User: The target is a YcgL domain-containing protein from Idiomarinaceae, possibly just one domain of it, and the binder is a nanobody.

Target sequence: MLVRILRSPKKADTYLYLPLKAEIDELPEVLQGLFTPEQLVTKLSITPERQLARISGVKLLEHLNTEGYYLQVPPPVVSLLRTPE

Starting nanobody: QVQLVESGGGLVQAGGSLRLSCAASGADIYEMAVTWFRQAPGKEREFVAAVITIVDFDTYLPSVKGRFTISRDNAKNTVYLQMSSLKPEDTAVYYCGGFNVYSFRPSSKYPYWGQGTQVTVSS

How does this design sit on the target?

Expert: All structures and outcomes here come from computation, and no affinity is measured. Numbering runs sequentially along each chain, without an antibody scheme.

The nanobody gathers around the target's Val30, touching it with Ala50, Ile52, Phe57 and Thr59 from CDR2 and Phe99 from CDR3. CDR2 also reaches the target's Lys11 and Val73, while the binder's Tyr110 rests on the target's Pro28 and hydrogen-bonds to Glu29. Salt bridges join the binder's Glu31 and Arg105 to the target's Arg82 and Glu67, respectively.

User: What does p.Glu31Ser do in CDR1?

Expert: Predicted affinity is about the same. The short, neutral serine gives up the salt bridge to the target's Arg82, and the binder's Arg105 also parts from the target's Glu67. Both pairings seem dispensable, perhaps because water competes for exposed charges. The starting design remains the parent sequence, the best so far and the basis for comparison.

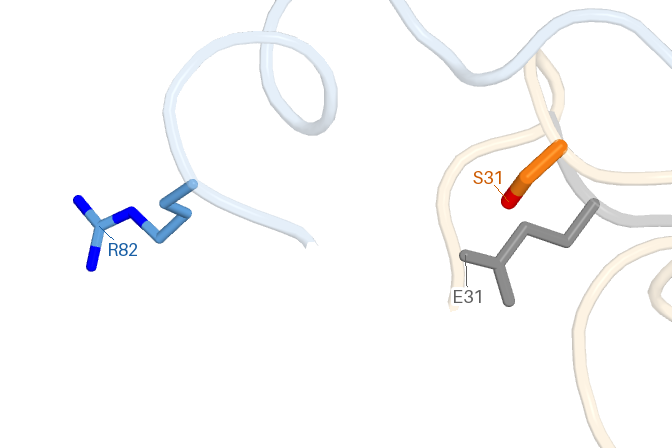
The p.Glu31Ser replacement near the target's Arg82, with the old side chain gray, the new one orange and target residues blue. In every panel, a dashed line is a polar contact in that particular model; the text goes by what most predictions agree on, which may be fewer bonds.

User: And p.Glu31Asp + p.Pro106Leu?

Expert: This design is predicted to bind about as well as the parent sequence, which stays. Aspartate keeps the charge but is shorter, and it makes no lasting contact with the target's Arg82. In CDR3, Leu106 only grazes the target's Glu67, much as proline does. The binder's Arg105 again loses its salt bridge without evident cost.

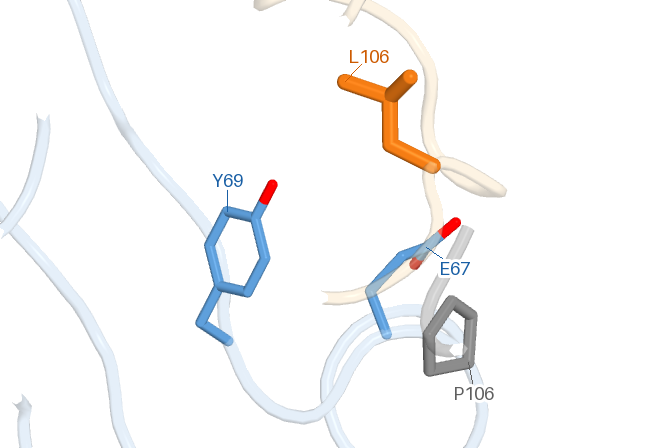
The p.Pro106Leu replacement by the target's Glu67 and Tyr69, with the old binder laid onto the new pose.

User: What about p.Phe57Leu + p.Tyr110Arg?

Expert: The pair is predicted to bind worse and is dropped. In the parent sequence, Phe57 spreads across the target's Lys10, Lys11, Val30, Gly33 and Leu34, while Tyr110 holds the target's Pro28 and Glu29. Removing both aromatic rings leaves no reliable placement, so the new contacts are unknown and neither replacement can be singled out.

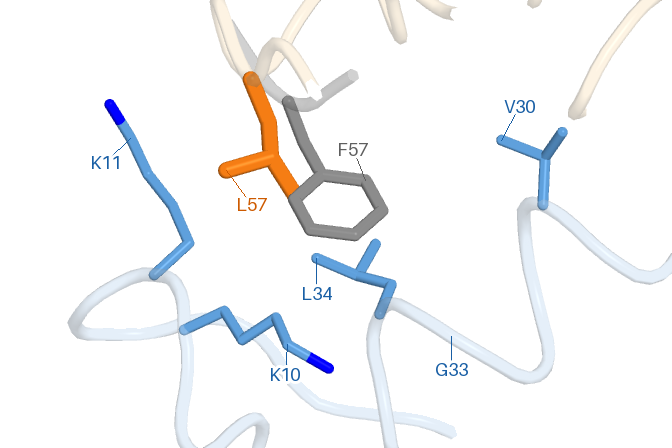
The p.Phe57Leu replacement with the target's Lys10, Lys11, Val30, Gly33 and Leu34.

User: How does p.Asn100Leu + p.Arg105Lys fare in CDR3?

Expert: It is a better predicted binder and becomes the parent sequence. Leu100 just brushes the target's Tyr69, whereas asparagine has no regular partner, and Lys105 forgoes arginine's salt bridge to the target's Glu67.

The gain may come from the loop resettling. The binder's Val101 now forms a backbone hydrogen bond with the target's Tyr69, its Tyr102 moves from the target's Val73 to His63, and its Ile52 reaches the target's Leu31. The credit belongs to the pair.

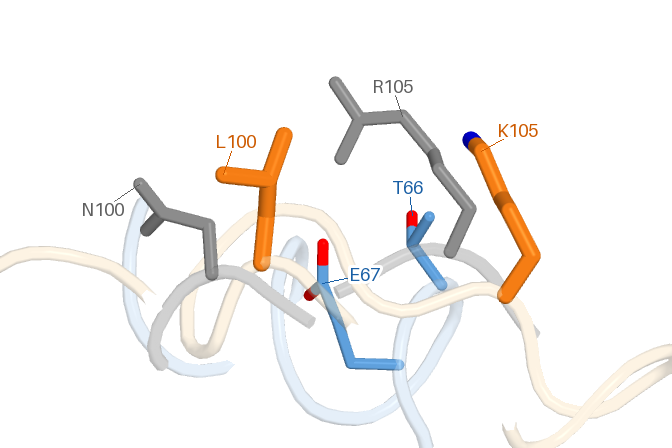
The p.Asn100Leu + p.Arg105Lys replacements with the target's Thr66 and Glu67.

User: What follows from p.Lys105Leu?

Expert: It is expected to reduce affinity, so lysine stays. Lysine has no stable target contact, and leucine only skims the target's Thr66 and Glu67. The neighboring binder residue Phe104 shifts from the target's Pro28 toward Glu62 and His63, and the binder's Ile52 loses the target's Leu31. Position 105 may therefore act through the loop's arrangement.

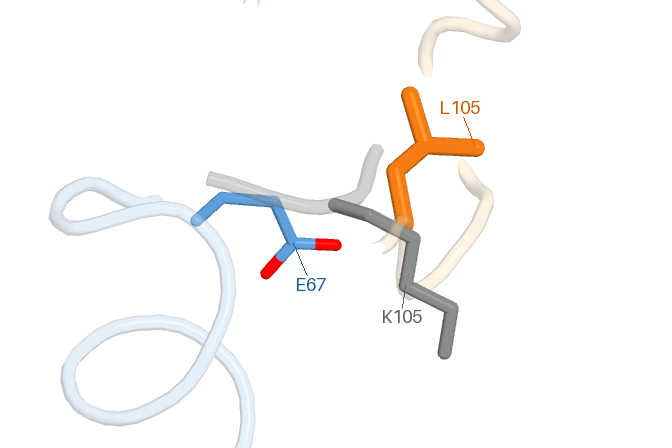
The p.Lys105Leu replacement near the target's Glu67, with the old binder laid onto the new pose.

User: In CDR2, what does p.Ile52His do?

Expert: Predicted affinity is far lower, and the design is set aside. Isoleucine nestles against the target's Val30 and Leu31; histidine keeps Val30 but trades Leu31 for Leu71. The binder's Val101 loses the target's Leu71 and Tyr69, and its Tyr102 leaves His63. A polar ring probably fits this hydrophobic patch badly and displaces CDR3.

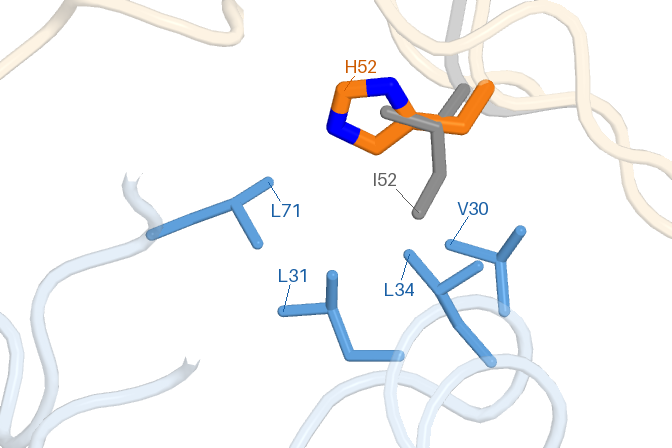
The p.Ile52His replacement among the target's Val30, Leu31, Leu34 and Leu71.

User: And p.Thr59Val, in the same loop?

Expert: This design is predicted to bind worse, so threonine is retained. Valine swaps a hydroxyl for a methyl group in a side chain of similar shape. Both residues touch the target's Val30, so the contacts do not explain the difference.

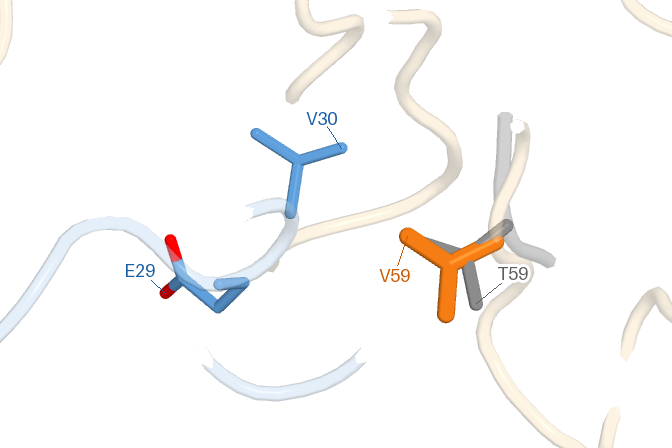
The p.Thr59Val replacement beside the target's Glu29 and Val30.

User: What happens with p.Lys109Met?

Expert: It is a poorer predicted binder and is not kept. The CDR3 lysine lies against the target's Pro28, whereas methionine finds no consistent partner. Losing a positive charge near the target's acidic Glu26 and Glu29 may also contribute.

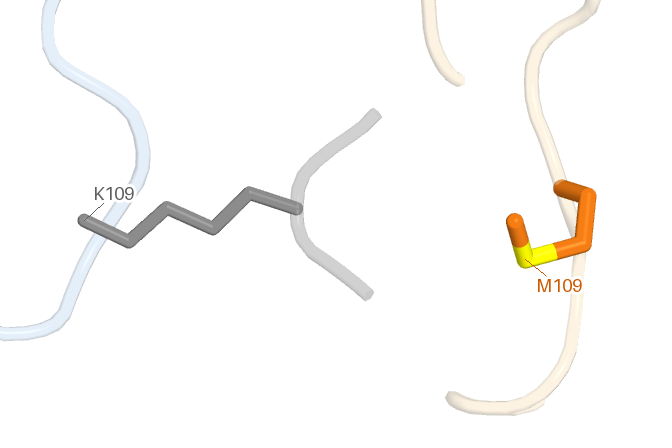
The p.Lys109Met replacement, with the old binder laid onto the new pose and no target residue close enough to draw.

User: How about p.Phe57Trp + p.Phe99Ile?

Expert: These are expected to reduce affinity greatly, and the parent sequence stands. The bulkier Trp57 keeps phenylalanine's other contacts but loses the target's Val30. The smaller Ile99 retains the target's Pro28 while losing Val30 and Leu31, and the binder's Phe104 and Pro106 leave the target's Glu67. Poorer coverage of Val30 is a plausible cause, though either replacement could dominate.

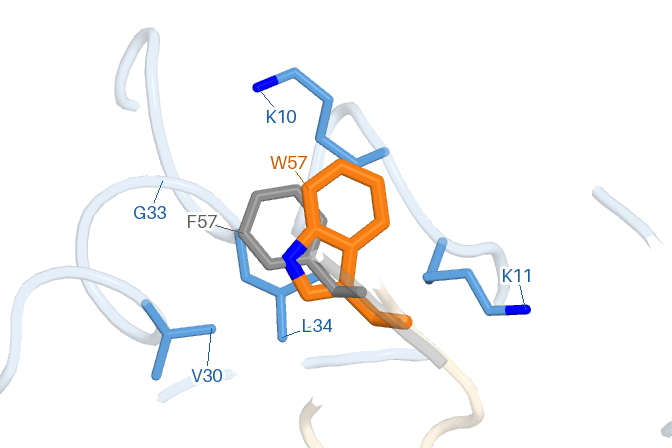
The p.Phe57Trp replacement with the target's Lys10, Lys11, Val30, Gly33 and Leu34.

User: What is the outcome for p.Val55Phe + p.Phe104His?

Expert: The design is predicted to bind much worse and is discarded. Phe55 extends valine's contact with the target's Val73 to Lys11, Thr14 and Pro74, and takes over the backbone hydrogen bond to Lys11 from the binder's Asp56. His104 keeps the target's Glu67 but loses phenylalanine's Pro28 and Tyr69.

The binder's Ile52 also loses the target's Leu31, and its Val101 loses the bond to Tyr69. Extra contact at one spot apparently cannot offset disruption elsewhere.

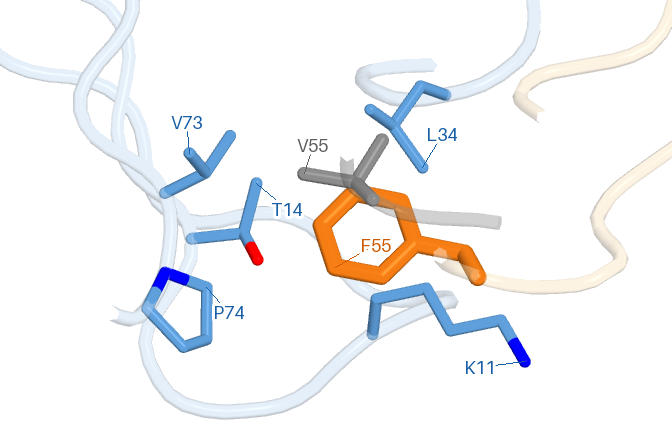
The p.Val55Phe replacement with the target's Lys11, Thr14, Leu34, Val73 and Pro74.

User: What does p.Lys105Tyr give?

Expert: Predicted affinity is lower, so the parent sequence is unchanged. Unlike lysine, tyrosine makes a backbone hydrogen bond with the target's Glu67. However, the binder's Tyr102 returns from the target's His63 to Val73, its Val101 loses the Tyr69 bond, and its Ile52 loses Leu31. As with leucine, a more hydrophobic residue here seems to unsettle the loop.

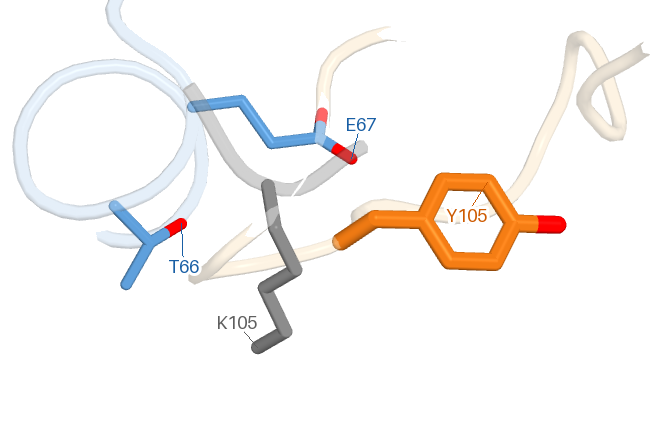
The p.Lys105Tyr replacement near the target's Thr66 and Glu67.

User: And p.Phe57Tyr?

Expert: Expected affinity is essentially unchanged, and phenylalanine stays. Tyrosine preserves the ring's contacts, including the target's Val30, and adds a hydrogen bond to the backbone of the target's Gly33. That bond may merely repay the cost of taking the hydroxyl out of water.

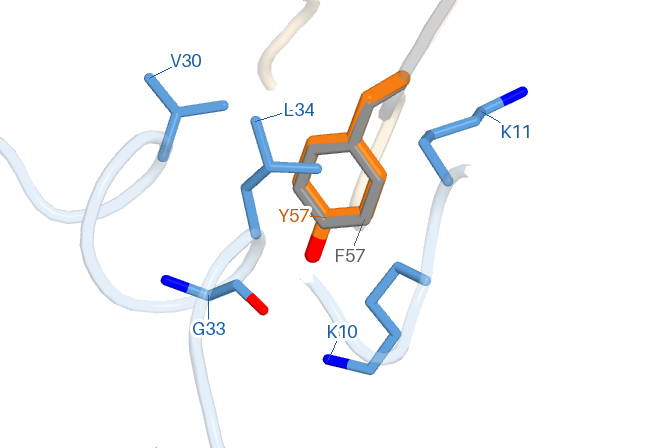
The p.Phe57Tyr replacement with the target's Lys10, Lys11, Val30, Gly33 and Leu34.

User: How does p.Ala50Asp + p.Ile52Tyr compare?

Expert: It is a far poorer predicted binder and goes no further. Both original side chains meet the target's Val30, but this design has no dependable docking position. A charge and a bulky ring probably suit that close hydrophobic contact poorly, although their effects cannot be separated.

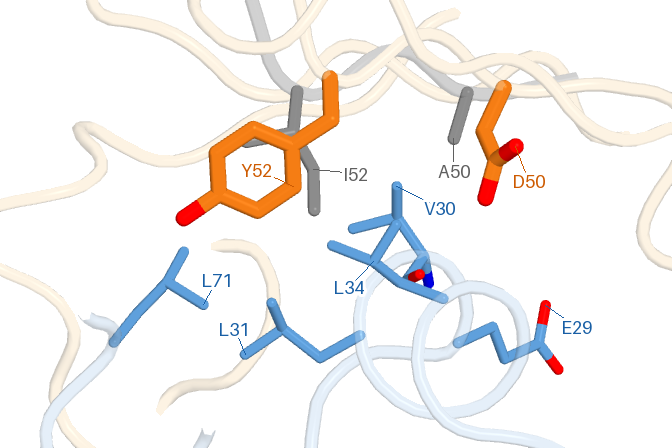
The p.Ala50Asp + p.Ile52Tyr replacements with the target's Glu29, Val30, Leu31, Leu34 and Leu71.

User: What about p.Ile52Leu + p.Phe104Gly?

Expert: This pair is expected to enhance affinity and is adopted as the parent sequence. Leu52 stays aliphatic and keeps the target's Val30, though not Leu31. Gly104 exchanges the ring's contacts with the target's Pro28, Glu67 and Tyr69 for a backbone hydrogen bond to Glu67, while the binder's Pro106 leaves that residue. Glycine may let CDR3 lie closer, but neither replacement is tested alone.

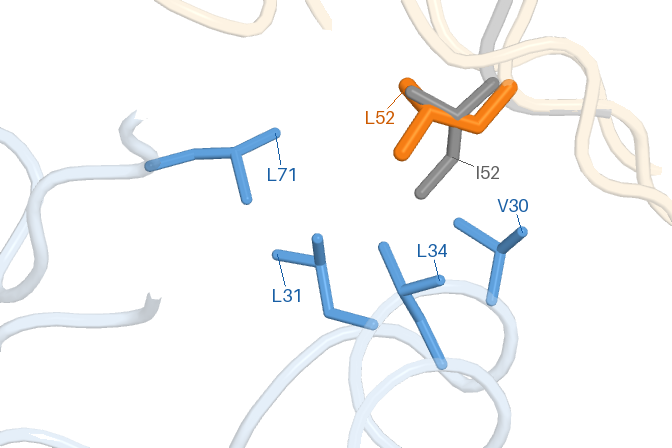
The p.Ile52Leu replacement among the target's Val30, Leu31, Leu34 and Leu71.

User: And p.Leu52Asp + p.Tyr110Phe?

Expert: Predicted affinity falls sharply, so both are rejected. No trustworthy arrangement of the complex emerges. Aspartate puts a charge where leucine meets the target's Val30, and phenylalanine lacks the hydroxyl tyrosine can offer the target's Glu29. Either change could be responsible.

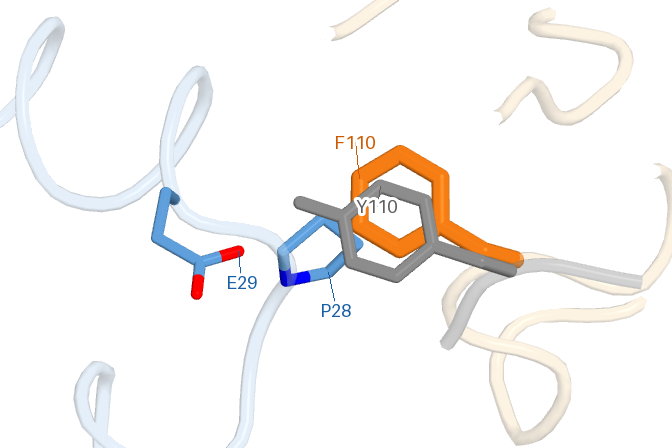
The p.Tyr110Phe replacement by the target's Pro28 and Glu29, with the variant laid onto the earlier design's pose.

User: What comes of p.Asp56Lys + p.Tyr110His?

Expert: This design is predicted to bind worse and is not carried forward. Lys56 keeps the backbone hydrogen bond to the target's Lys11, though it brings a like charge nearby. His110 still touches the target's Pro28 but loses tyrosine's hydrogen bonds to Glu29. The binder's framework Phe37 gains contact with that glutamate, while its Leu52 and Thr59 slip off the target's Val30. The lost bonds may matter, but the charge reversal could too.

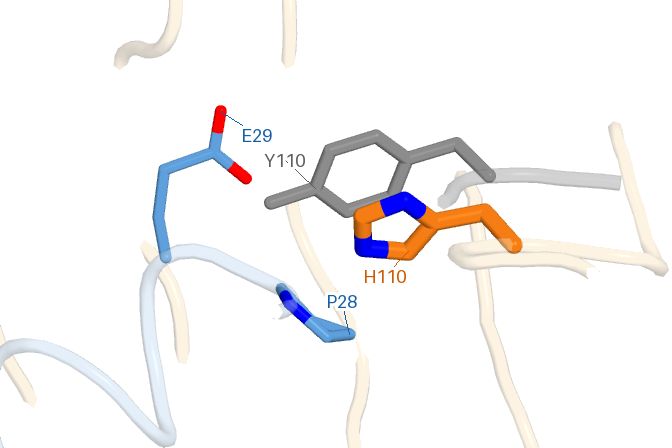
The p.Tyr110His replacement beside the target's Pro28 and Glu29.

User: How does p.Tyr102Gly + p.Ser107Gly do?

Expert: It is a poorer predicted binder, leaving the parent sequence in place. Tyr102 lies against the target's His63 and Tyr70 and hydrogen-bonds to the Leu71 backbone; Gly102 offers only a backbone bond to the target's Glu67. Gly107 loses serine's links to the target's Thr66 and Glu67, and the binder's Val101 loses its Tyr69 bond. These glycines probably remove useful contacts and loosen the loop.

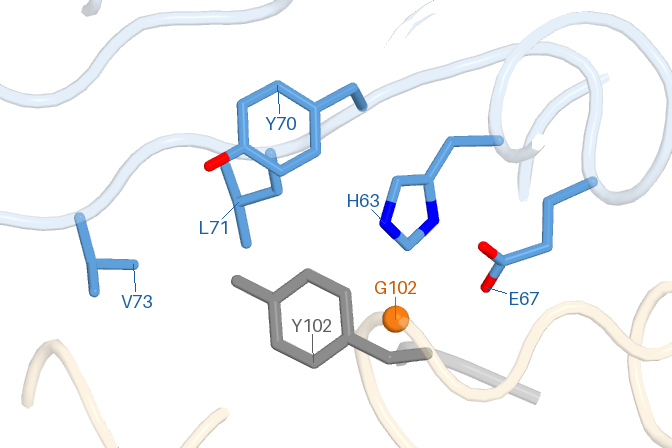
The p.Tyr102Gly replacement with the target's His63, Glu67, Tyr70, Leu71 and Val73.

User: What does p.Ala33Gly do in CDR1?

Expert: The design is predicted to bind better and becomes the parent sequence. Alanine only grazes the target's Val30, glycine makes no persistent contact, and the binder's Pro106 gains the target's Thr66. Removing the methyl group may give neighboring loops room to settle, but the contacts do not establish why.

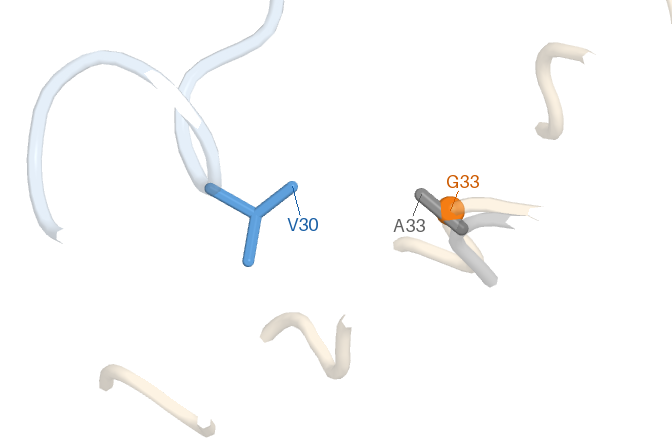
The p.Ala33Gly replacement near the target's Val30.

User: And p.Phe57Ser?

Expert: It is expected to reduce affinity, so phenylalanine is kept. The ring spans the target's Lys10, Lys11, Val30, Gly33 and Leu34, while serine makes only glancing contact with Lys11, Val30 and Leu34. A small polar side chain seems unable to cover this surface.

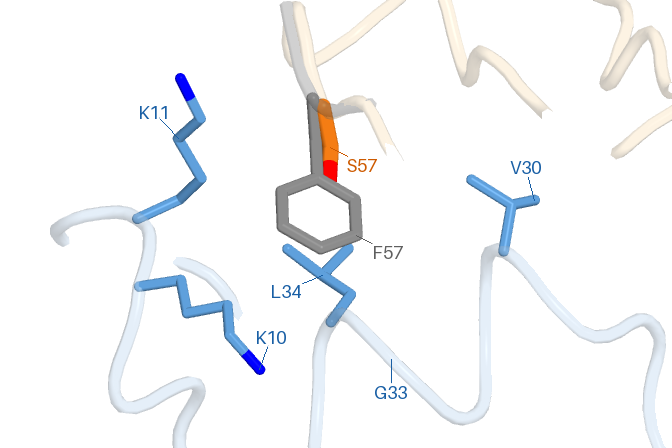
The p.Phe57Ser replacement with the target's Lys10, Lys11, Val30, Gly33 and Leu34.

User: Which design is best overall?

Expert: The one carrying p.Ala33Gly + p.Ile52Leu + p.Asn100Leu + p.Phe104Gly + p.Arg105Lys. It is predicted to bind far better than the starting nanobody, and its interface is modelled with confidence.

Final sequence: QVQLVESGGGLVQAGGSLRLSCAASGADIYEMGVTWFRQAPGKEREFVAAVLTIVDFDTYLPSVKGRFTISRDNAKNTVYLQMSSLKPEDTAVYYCGGFLVYSGKPSSKYPYWGQGTQVTVSS

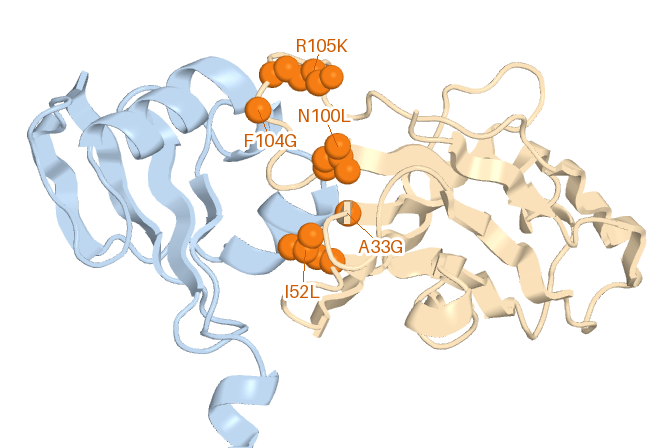
The final complex, with the target pale blue, the binder pale orange and the side chains that differ from the start as orange spheres.

User: What does this target want from a binder?

Expert: The predictions favor close, largely hydrophobic coverage of the target's Val30. On the binder, that means aliphatic leucine or isoleucine at 52 and phenylalanine or tyrosine at 57, supported by Ala50, Thr59 and Phe99, with Gly33 nearby. They also favor keeping the binder's Lys109 and Tyr110 against the target's Pro28 and Glu29, where they supply a salt bridge and hydrogen bonds in the final model. Tyr110, however, is only ever changed alongside another residue.

Backbone hydrogen bonds secure the flanks: the binder's Val55 and Asp56 with the target's Lys11, Val101 with the target's Tyr69, and Ser103 and Gly104 with the target's Glu67. The binder's Tyr102 adds a ring against the target's His63 and Tyr70. Salt bridges to the target's Arg82 and Glu67 appear optional.

The predictions disfavor polar rings or charges at binder position 52, a small polar residue at 57, valine at 59, methionine at 109, and leucine or tyrosine in place of Lys105. Above all, they argue against gaining a local contact at the expense of the fit around the target's Val30 and along CDR3.